The target is the GAF domain-containing protein from Ammoniphilus.

Target sequence: MSMAADIVTLELIAAVHQVTEVDQTTYDHLVHRLQNQVAHFDWVGIYLLDSLNEYDLKASSGDQMPESIARKAILQVPITSSCEEVLGRITVTSKTAIAFDESDYTSLEALAYEIGKKVEQSLKNHQ

Starting nanobody, numbered sequentially along the chain: QVQLVESGGGLVQAGGSLRLSCTASGYSISTFTLAWYRQAPGKERELVAAIGPSGRTYYADSVKGRFTISRDNTKNTVSLQMDSLKPEDTAVYYCNAKDVLSPSDKLETFWGQGTQVTVSS

Computed backbone of the complex, before any changes:
Amino acid sequence: MSMAADIVTLELIAAVHQVTEVDQTTYDHLVHRLQNQVAHFDWVGIYLLDSLNEYDLKASSGDQMPESIARKAILQVPITSSCEEVLGRITVTSKTAIAFDESDYTSLEALAYEIGKKVEQSLKNHQ
Amino acid sequence: QVQLVESGGGLVQAGGSLRLSCTASGYSISTFTLAWYRQAPGKERELVAAIGPSGRTYYADSVKGRFTISRDNTKNTVSLQMDSLKPEDTAVYYCNAKDVLSPSDKLETFWGQGTQVTVSS
């Protein structure tokens, strides 16, 4: 049951707004806060695309993503630029089947959108 | 394997309208970001419009207010309504789909073969 996903993500959006660039410390904070404070978020990972369009794991709330036998549900949202270019994704898994609702999706999507704006700005600043 | 087929291109006078359609086969597009790109001769391909799986849209500045992107997941189609067409809109228009919600290690991207739009003065 997601009782706090929208509140947790609003707090994390505020944290993302406070940084000039999203660095490793920020990615680690985001994944650990989501996993710790949303009861059915059992594993959280943030990925960025590399130059070969392969997803590179930047941070996770535990070890590797649980194998499909161990996880019952998965929720993913893209991290996108202002023009809907894919920059990465946020992946959440749960040991509970049918764990995720629309509020979980929309909350994570909002967070991913704000991360995407910062990643896009960082790319422009280092050109 | 997703295959994309564009239709609706053609010759139209300036100020006219066309509706492009792109139908996917193989798999549902519900998890995809869908887009239209265009390429005029001698120019780089450029993004015209995009629509994400949740319905969030983007438009290039040159087409805002004139073009409308839409999707119909039940018909597995994405469309581009193009109004108030200008000669500068003349290009080959390409349908693009990216499977953004797949758990795959790699972003799967698919392109159509393109459809010609020609806008005469």

Every structure and every verdict below is computed, reflecting how good an interface is predicted to be, and no experiment stands behind any of them.

With respect to this target, is the A50I, L101F, S102L variant predicted to be an improvement on the parent sequence, here the starting nanobody?

Prediction: No, a step backward. The parent sequence stays as it is. A50, in CDR2, rests against the target's E84, and I50 still does. In CDR3, the backbones of L101 and S102 hydrogen-bond to the target's Q76, and S102's backbone also reaches R89. F101 keeps its bond and lays its ring against Q76, but L102 loses both of its bonds and only grazes those residues. L47, in the framework, also loses its contact with the target's C83. The bulkier leucine may disturb the close backbone pairing at 102, though the three changes are not separated.

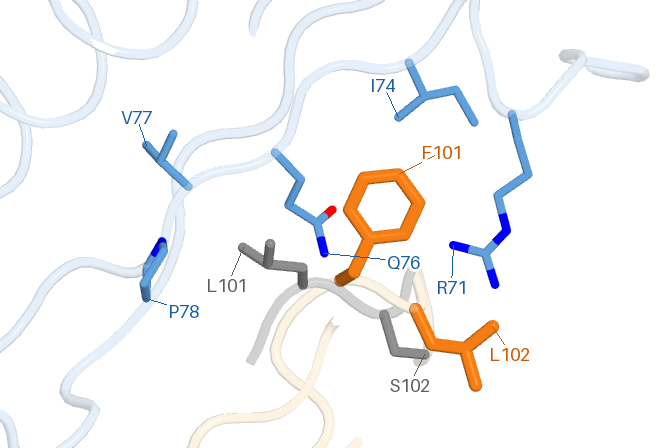
Close-up of the L101F and S102L changes, with the old side chains in gray, the new ones in orange and the target's R71, I74, Q76, V77 and P78 in blue. Here and below, any dashes link polar atoms that lie close in one sampled model; only those that persist from model to model count as bonds in the text.

Is ordering T33I predicted to give me a better binder than I have now?

Prediction: Yes, a better binder. T33I is carried forward into the parent sequence. Position 33 lies in CDR1, where the threonine lightly touches the target's E84. The isoleucine still makes only light contact, but spreads it over T80, E84 and V86. A likely reason is that a greasier side chain suits the neighborhood of V86, itself hydrophobic. Because this change is made alone, the predicted gain belongs to it.

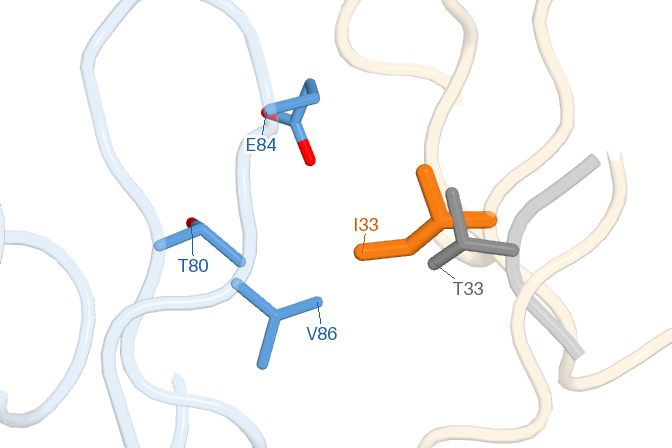
Close-up of the T33I change beside the target's T80, E84 and V86.

Which tag fits the Y58S, P103N, D105H variant against the parent sequence: better, worse or tie?

Prediction: Worse. None of the three changes is kept. Y58, in CDR2, lies against the target's C83. S58 still touches C83, and its side chain gains a hydrogen bond to the backbone of the target's S82. In CDR3, N103 grazes Q76 and R89 just as P103 does, and H105 keeps the backbone-to-backbone hydrogen bond that D105 makes with the target's Y55. The clearest loss is the broad aromatic ring at 58, which the new hydrogen bond may not repay, but the changes are tested only together.

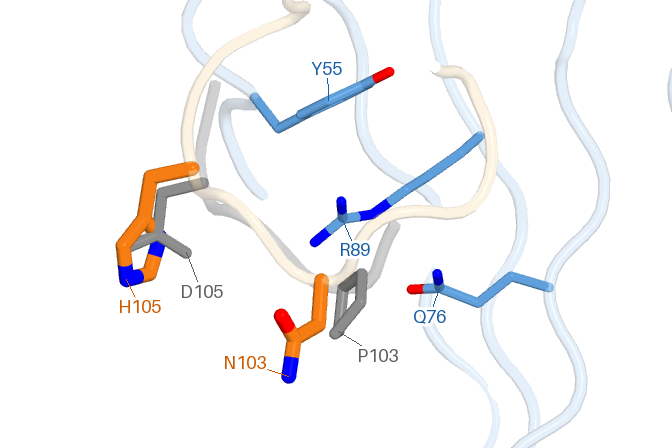
Close-up of the P103N and D105H changes, with the target's Y55, Q76 and R89.

Is the G52A, R56E, D105M variant predicted to be an improvement on the parent sequence?

Prediction: No, a step backward. The parent sequence is unchanged. R56, in CDR2, forms a salt bridge with the target's E84 and rests on Y113; E56 instead places a negative charge near that same glutamate. Nearby, S54 loses its hydrogen bond to the target's E109. A52 touches E84 as lightly as G52 does. In CDR3, M105 keeps the backbone bond to Y55 and adds contact with the target's Y47 and Y55. Repulsion between like charges at 56 is a plausible cause, although no variant tests it alone.

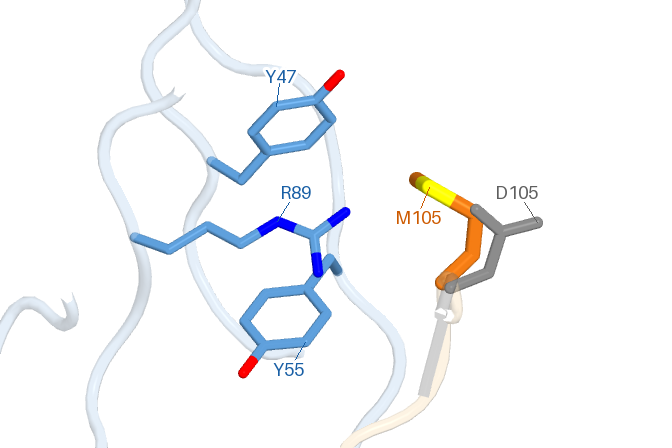
Close-up of the D105M change, with the target's Y47, Y55 and R89.

Is ordering S54G, L107I predicted to give me a better binder than I have now?

Prediction: No, a much worse binder. Both changes are dropped. S54, in CDR2, hydrogen-bonds to the target's E109; G54 has no side chain to do so, and its backbone bonds to Y105 instead. L107, in CDR3, sits against the target's L49, Y55 and V86 while its backbone pairs with N53. I107 keeps the side-chain contacts but loses the pairing. Around them, P53 gains contact with the target's P78, V100 trades P78 for V86 and a backbone bond to Y55, and S102 loses its backbone bond to Q76. The lost hydrogen bonds may outweigh the new contacts; which change does more harm is unknown.

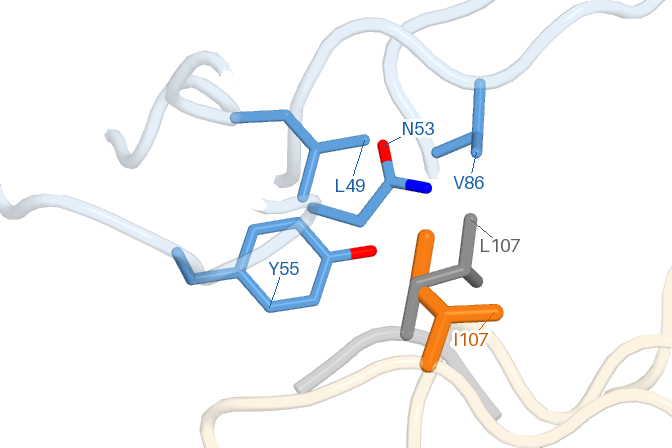
Close-up of the L107I change, with the target's L49, N53, Y55 and V86.

Which tag fits the P53L, D105P, K106R variant against the parent sequence: better, worse or tie?

Prediction: Better. All three changes join the parent sequence. P53, in CDR2, has no steady contact with the target, while L53 lightly touches Y105. In CDR3, P105 keeps the backbone pairing with the target's Y55 that D105 makes. Next to it, K106 rests on the target's E54, and R106 does the same while adding a salt bridge. That pairing of opposite charges is the most visible gain and may help, but the credit belongs to the three changes together.

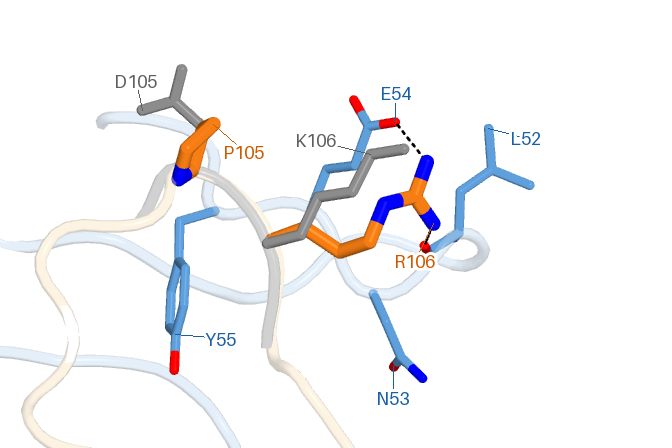
Close-up of the D105P and K106R changes, with the target's L52, N53, E54 and Y55.

Is the S54K variant predicted to be an improvement on the parent sequence?

Prediction: No, roughly equal. The serine stays. S54 hydrogen-bonds to the target's E109. K54 gives up that bond, forms a salt bridge with E102 instead, and lies along Y105. The lysine's positive charge suits this acidic patch of the target, so one polar contact probably stands in for the other, with no net gain.

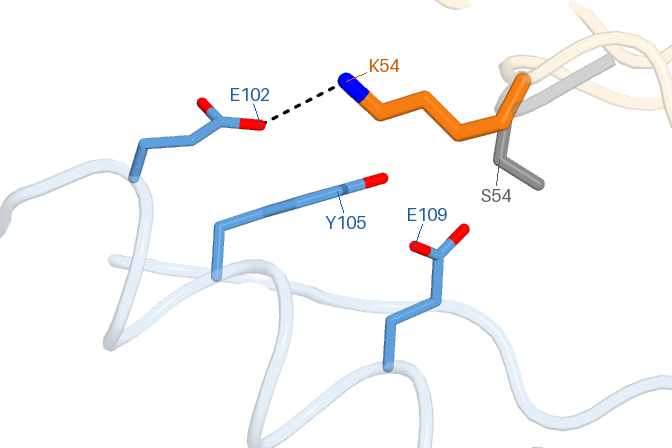
Close-up of the S54K change, with the target's E102, Y105 and E109.

Is ordering S54R, Y58Q predicted to give me a better binder than I have now?

Prediction: No, a much worse binder. Neither change is kept. On paper R54 looks busy: it forms salt bridges with the target's E102 and E109 and rests on Y105, where S54 has a single hydrogen bond to E109. Q58 touches S82, C83 and E84, where Y58 meets only C83. Elsewhere, L107 loses its contact with the target's Y55. These contacts do not explain so large a drop. One possibility is that glutamine, which has no aromatic ring, is a poor substitute for tyrosine at 58, but the pair is not separated.

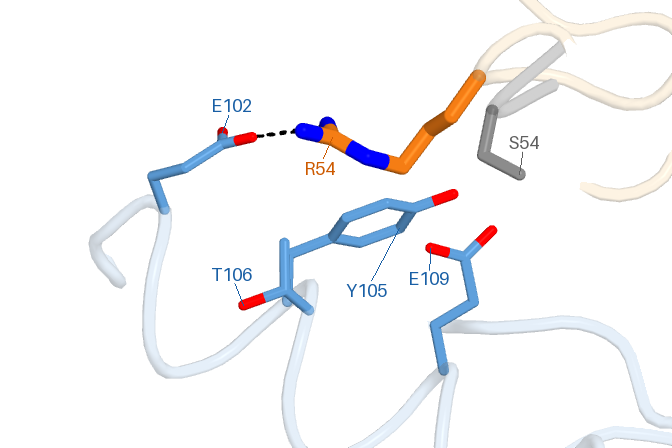
Close-up of the S54R change, with the target's E102, Y105, T106 and E109.

Which tag fits the S54G, Y58R variant against the parent sequence: better, worse or tie?

Prediction: Worse, by a wide margin. The parent sequence keeps S54 and Y58. G54 has no steady contact with the target, so the serine's hydrogen bond to E109 disappears. R58 leaves C83, where Y58 sits, and rests against the target's E84. Those charges are opposite, yet no salt bridge appears. Losing the serine's polar group and the tyrosine's ring together is a reasonable explanation, with no way to divide the blame.

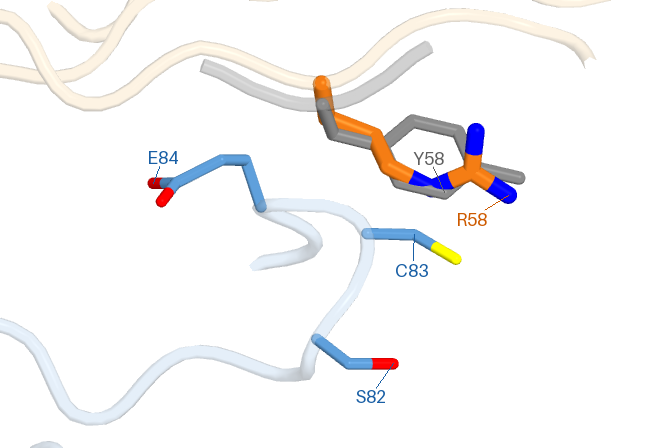
Close-up of the Y58R change, with the target's S82, C83 and E84.

Is the S102D, R106F variant predicted to be an improvement on the parent sequence?

Prediction: No, roughly equal. The parent sequence stands. Both positions are in CDR3. D102 keeps the backbone hydrogen bond to the target's Q76 but loses the one to R89, while the backbone of neighboring P103 gains a bond to R89. F106 still rests on the target's E54, but an uncharged ring cannot form the salt bridge that R106 does. Gains and losses may simply cancel, so this result does not show the salt bridge to be indispensable.

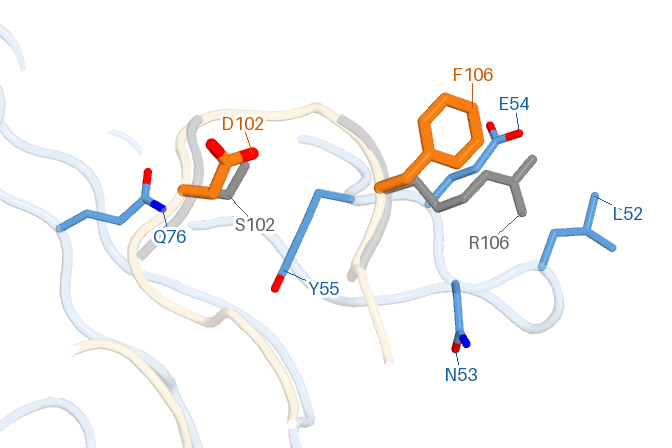
Close-up of the S102D and R106F changes, with the target's L52, N53, E54, Y55 and Q76.

Is ordering T31D, P103L predicted to give me a better binder than I have now?

Prediction: Yes, a better binder. Both changes are carried forward. Position 31, in CDR1, has no steady contact with the target either before or after. At 103, in CDR3, the proline only brushes the target's Q76 and R89, whereas the leucine settles against I74. The backbone bonds nearby shift too: L101 switches from Q76 to R71, and V100 picks up Q76. Leucine against isoleucine is a natural hydrophobic match and may account for the gain, though T31D is never tested apart from it.

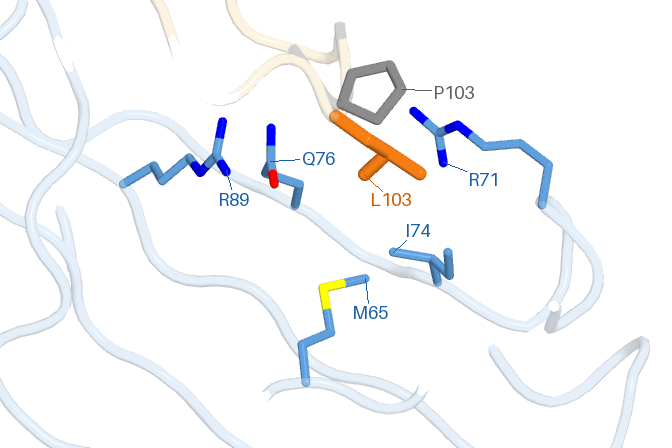
Close-up of the P103L change, with the target's M65, R71, I74, Q76 and R89.

Which tag fits the L53F, L107M variant against the parent sequence: better, worse or tie?

Prediction: Worse. Both leucines stay. L53, in CDR2, lightly touches the target's Y105; F53 makes fuller contact with Y105 and P78, and S54 next door comes to rest on E109. In CDR3, M107 keeps everything L107 has: contact with the target's L49, Y55 and V86, and the backbone pairing with N53. Nothing is visibly lost, so the contacts do not explain the result, and neither change can be singled out.

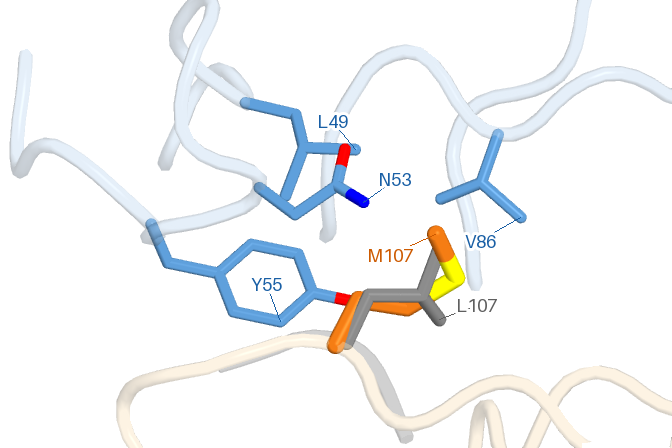
Close-up of the L107M change, with the target's L49, N53, Y55 and V86.

Is the L53V variant predicted to be an improvement on the parent sequence?

Prediction: No, roughly equal. L53 remains. Both side chains touch the target's Y105 only lightly. Valine is smaller than leucine but just as hydrophobic in character, so with so little contact at stake, the swap plausibly matters little.

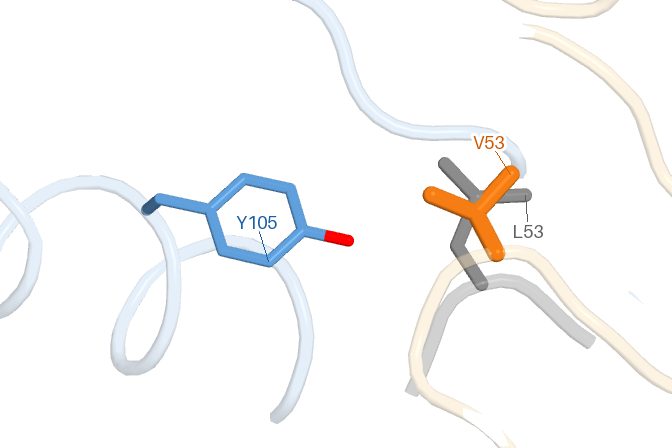
Close-up of the L53V change beside the target's Y105.

Is ordering L53P, L103P, R106K predicted to give me a better binder than I have now?

Prediction: No, a worse binder. The parent sequence keeps all three of its residues. This variant restores the starting residues at these positions. P53 touches the target's Y105 as lightly as L53 does. P103 gives up I74 and merely grazes Q76 and R89, and L101 loses its backbone bond to R71. K106 still rests on the target's E54, but without the salt bridge. R56 gains contact with E84. The combined loss of hydrophobic contact and charge pairing probably costs more than that gain, without showing which reversal matters most.

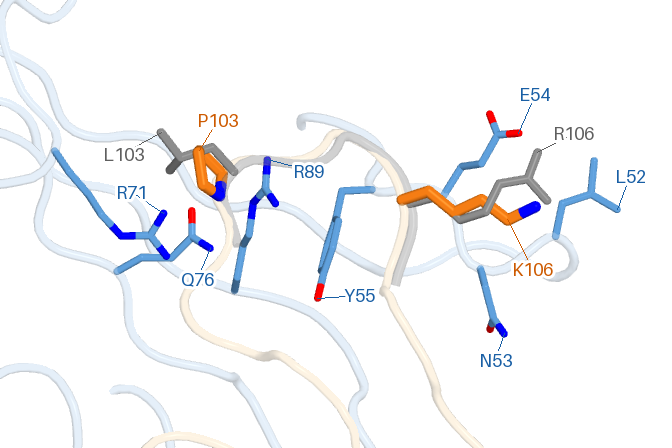
Close-up of the L103P and R106K changes, with the target's L52, N53, E54, Y55, R71, Q76 and R89.

Which tag fits the Y58H variant against the parent sequence: better, worse or tie?

Prediction: Tie. Y58 stays. H58 rests on the target's C83 just as the tyrosine does, although L47 in the framework loses its own contact there. Histidine is also aromatic, which may be why it serves about as well.

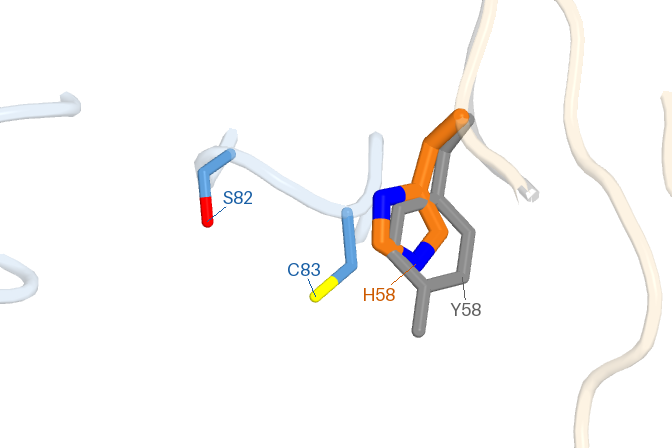
Close-up of the Y58H change, with the target's S82 and C83.

Which sequence comes out on top?

Prediction: The one carrying T31D, T33I, P53L, P103L, D105P and K106R, which is expected to be far better than the starting nanobody.

Final sequence: QVQLVESGGGLVQAGGSLRLSCTASGYSISDFILAWYRQAPGKERELVAAIGLSGRTYYADSVKGRFTISRDNTKNTVSLQMDSLKPEDTAVYYCNAKDVLSLSPRLETFWGQGTQVTVSS

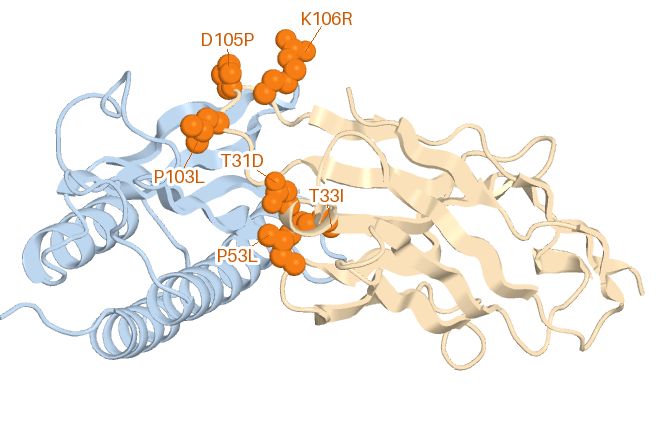
The whole final complex, with the target in pale blue, the binder in pale orange and the side chains that differ from the start as orange spheres.

What does this target want from a binder?

Prediction: Mostly a CDR3 that pairs with it along the backbone, supported by CDR2. From V100 to L107, backbone hydrogen bonds reach the target's R71, Q76, R89, Y55 and N53. The predictions favor leucine at 107, in the pocket of L49, Y55 and V86; isoleucine and methionine there appear only in losing combinations. They also favor leucine at 103, against I74, and proline at 105. Arginine at 106 can pair with E54, but phenylalanine, tested alongside S102D, comes out even.

In CDR2, an aromatic residue at 58 looks best: histidine matches tyrosine, while serine, glutamine and arginine all occur in losing combinations. Position 54 accepts serine or lysine, and glycine is best avoided, as both variants carrying it fall far behind. Position 56 favors arginine, facing the target's acidic E84 and E109, over glutamate. At 53, leucine and valine are equivalent. In CDR1, isoleucine at 33 is the only gain traced to a single change.

The broader caution is that more contacts do not guarantee a better prediction, as S54R with Y58Q and L53F with L107M both show.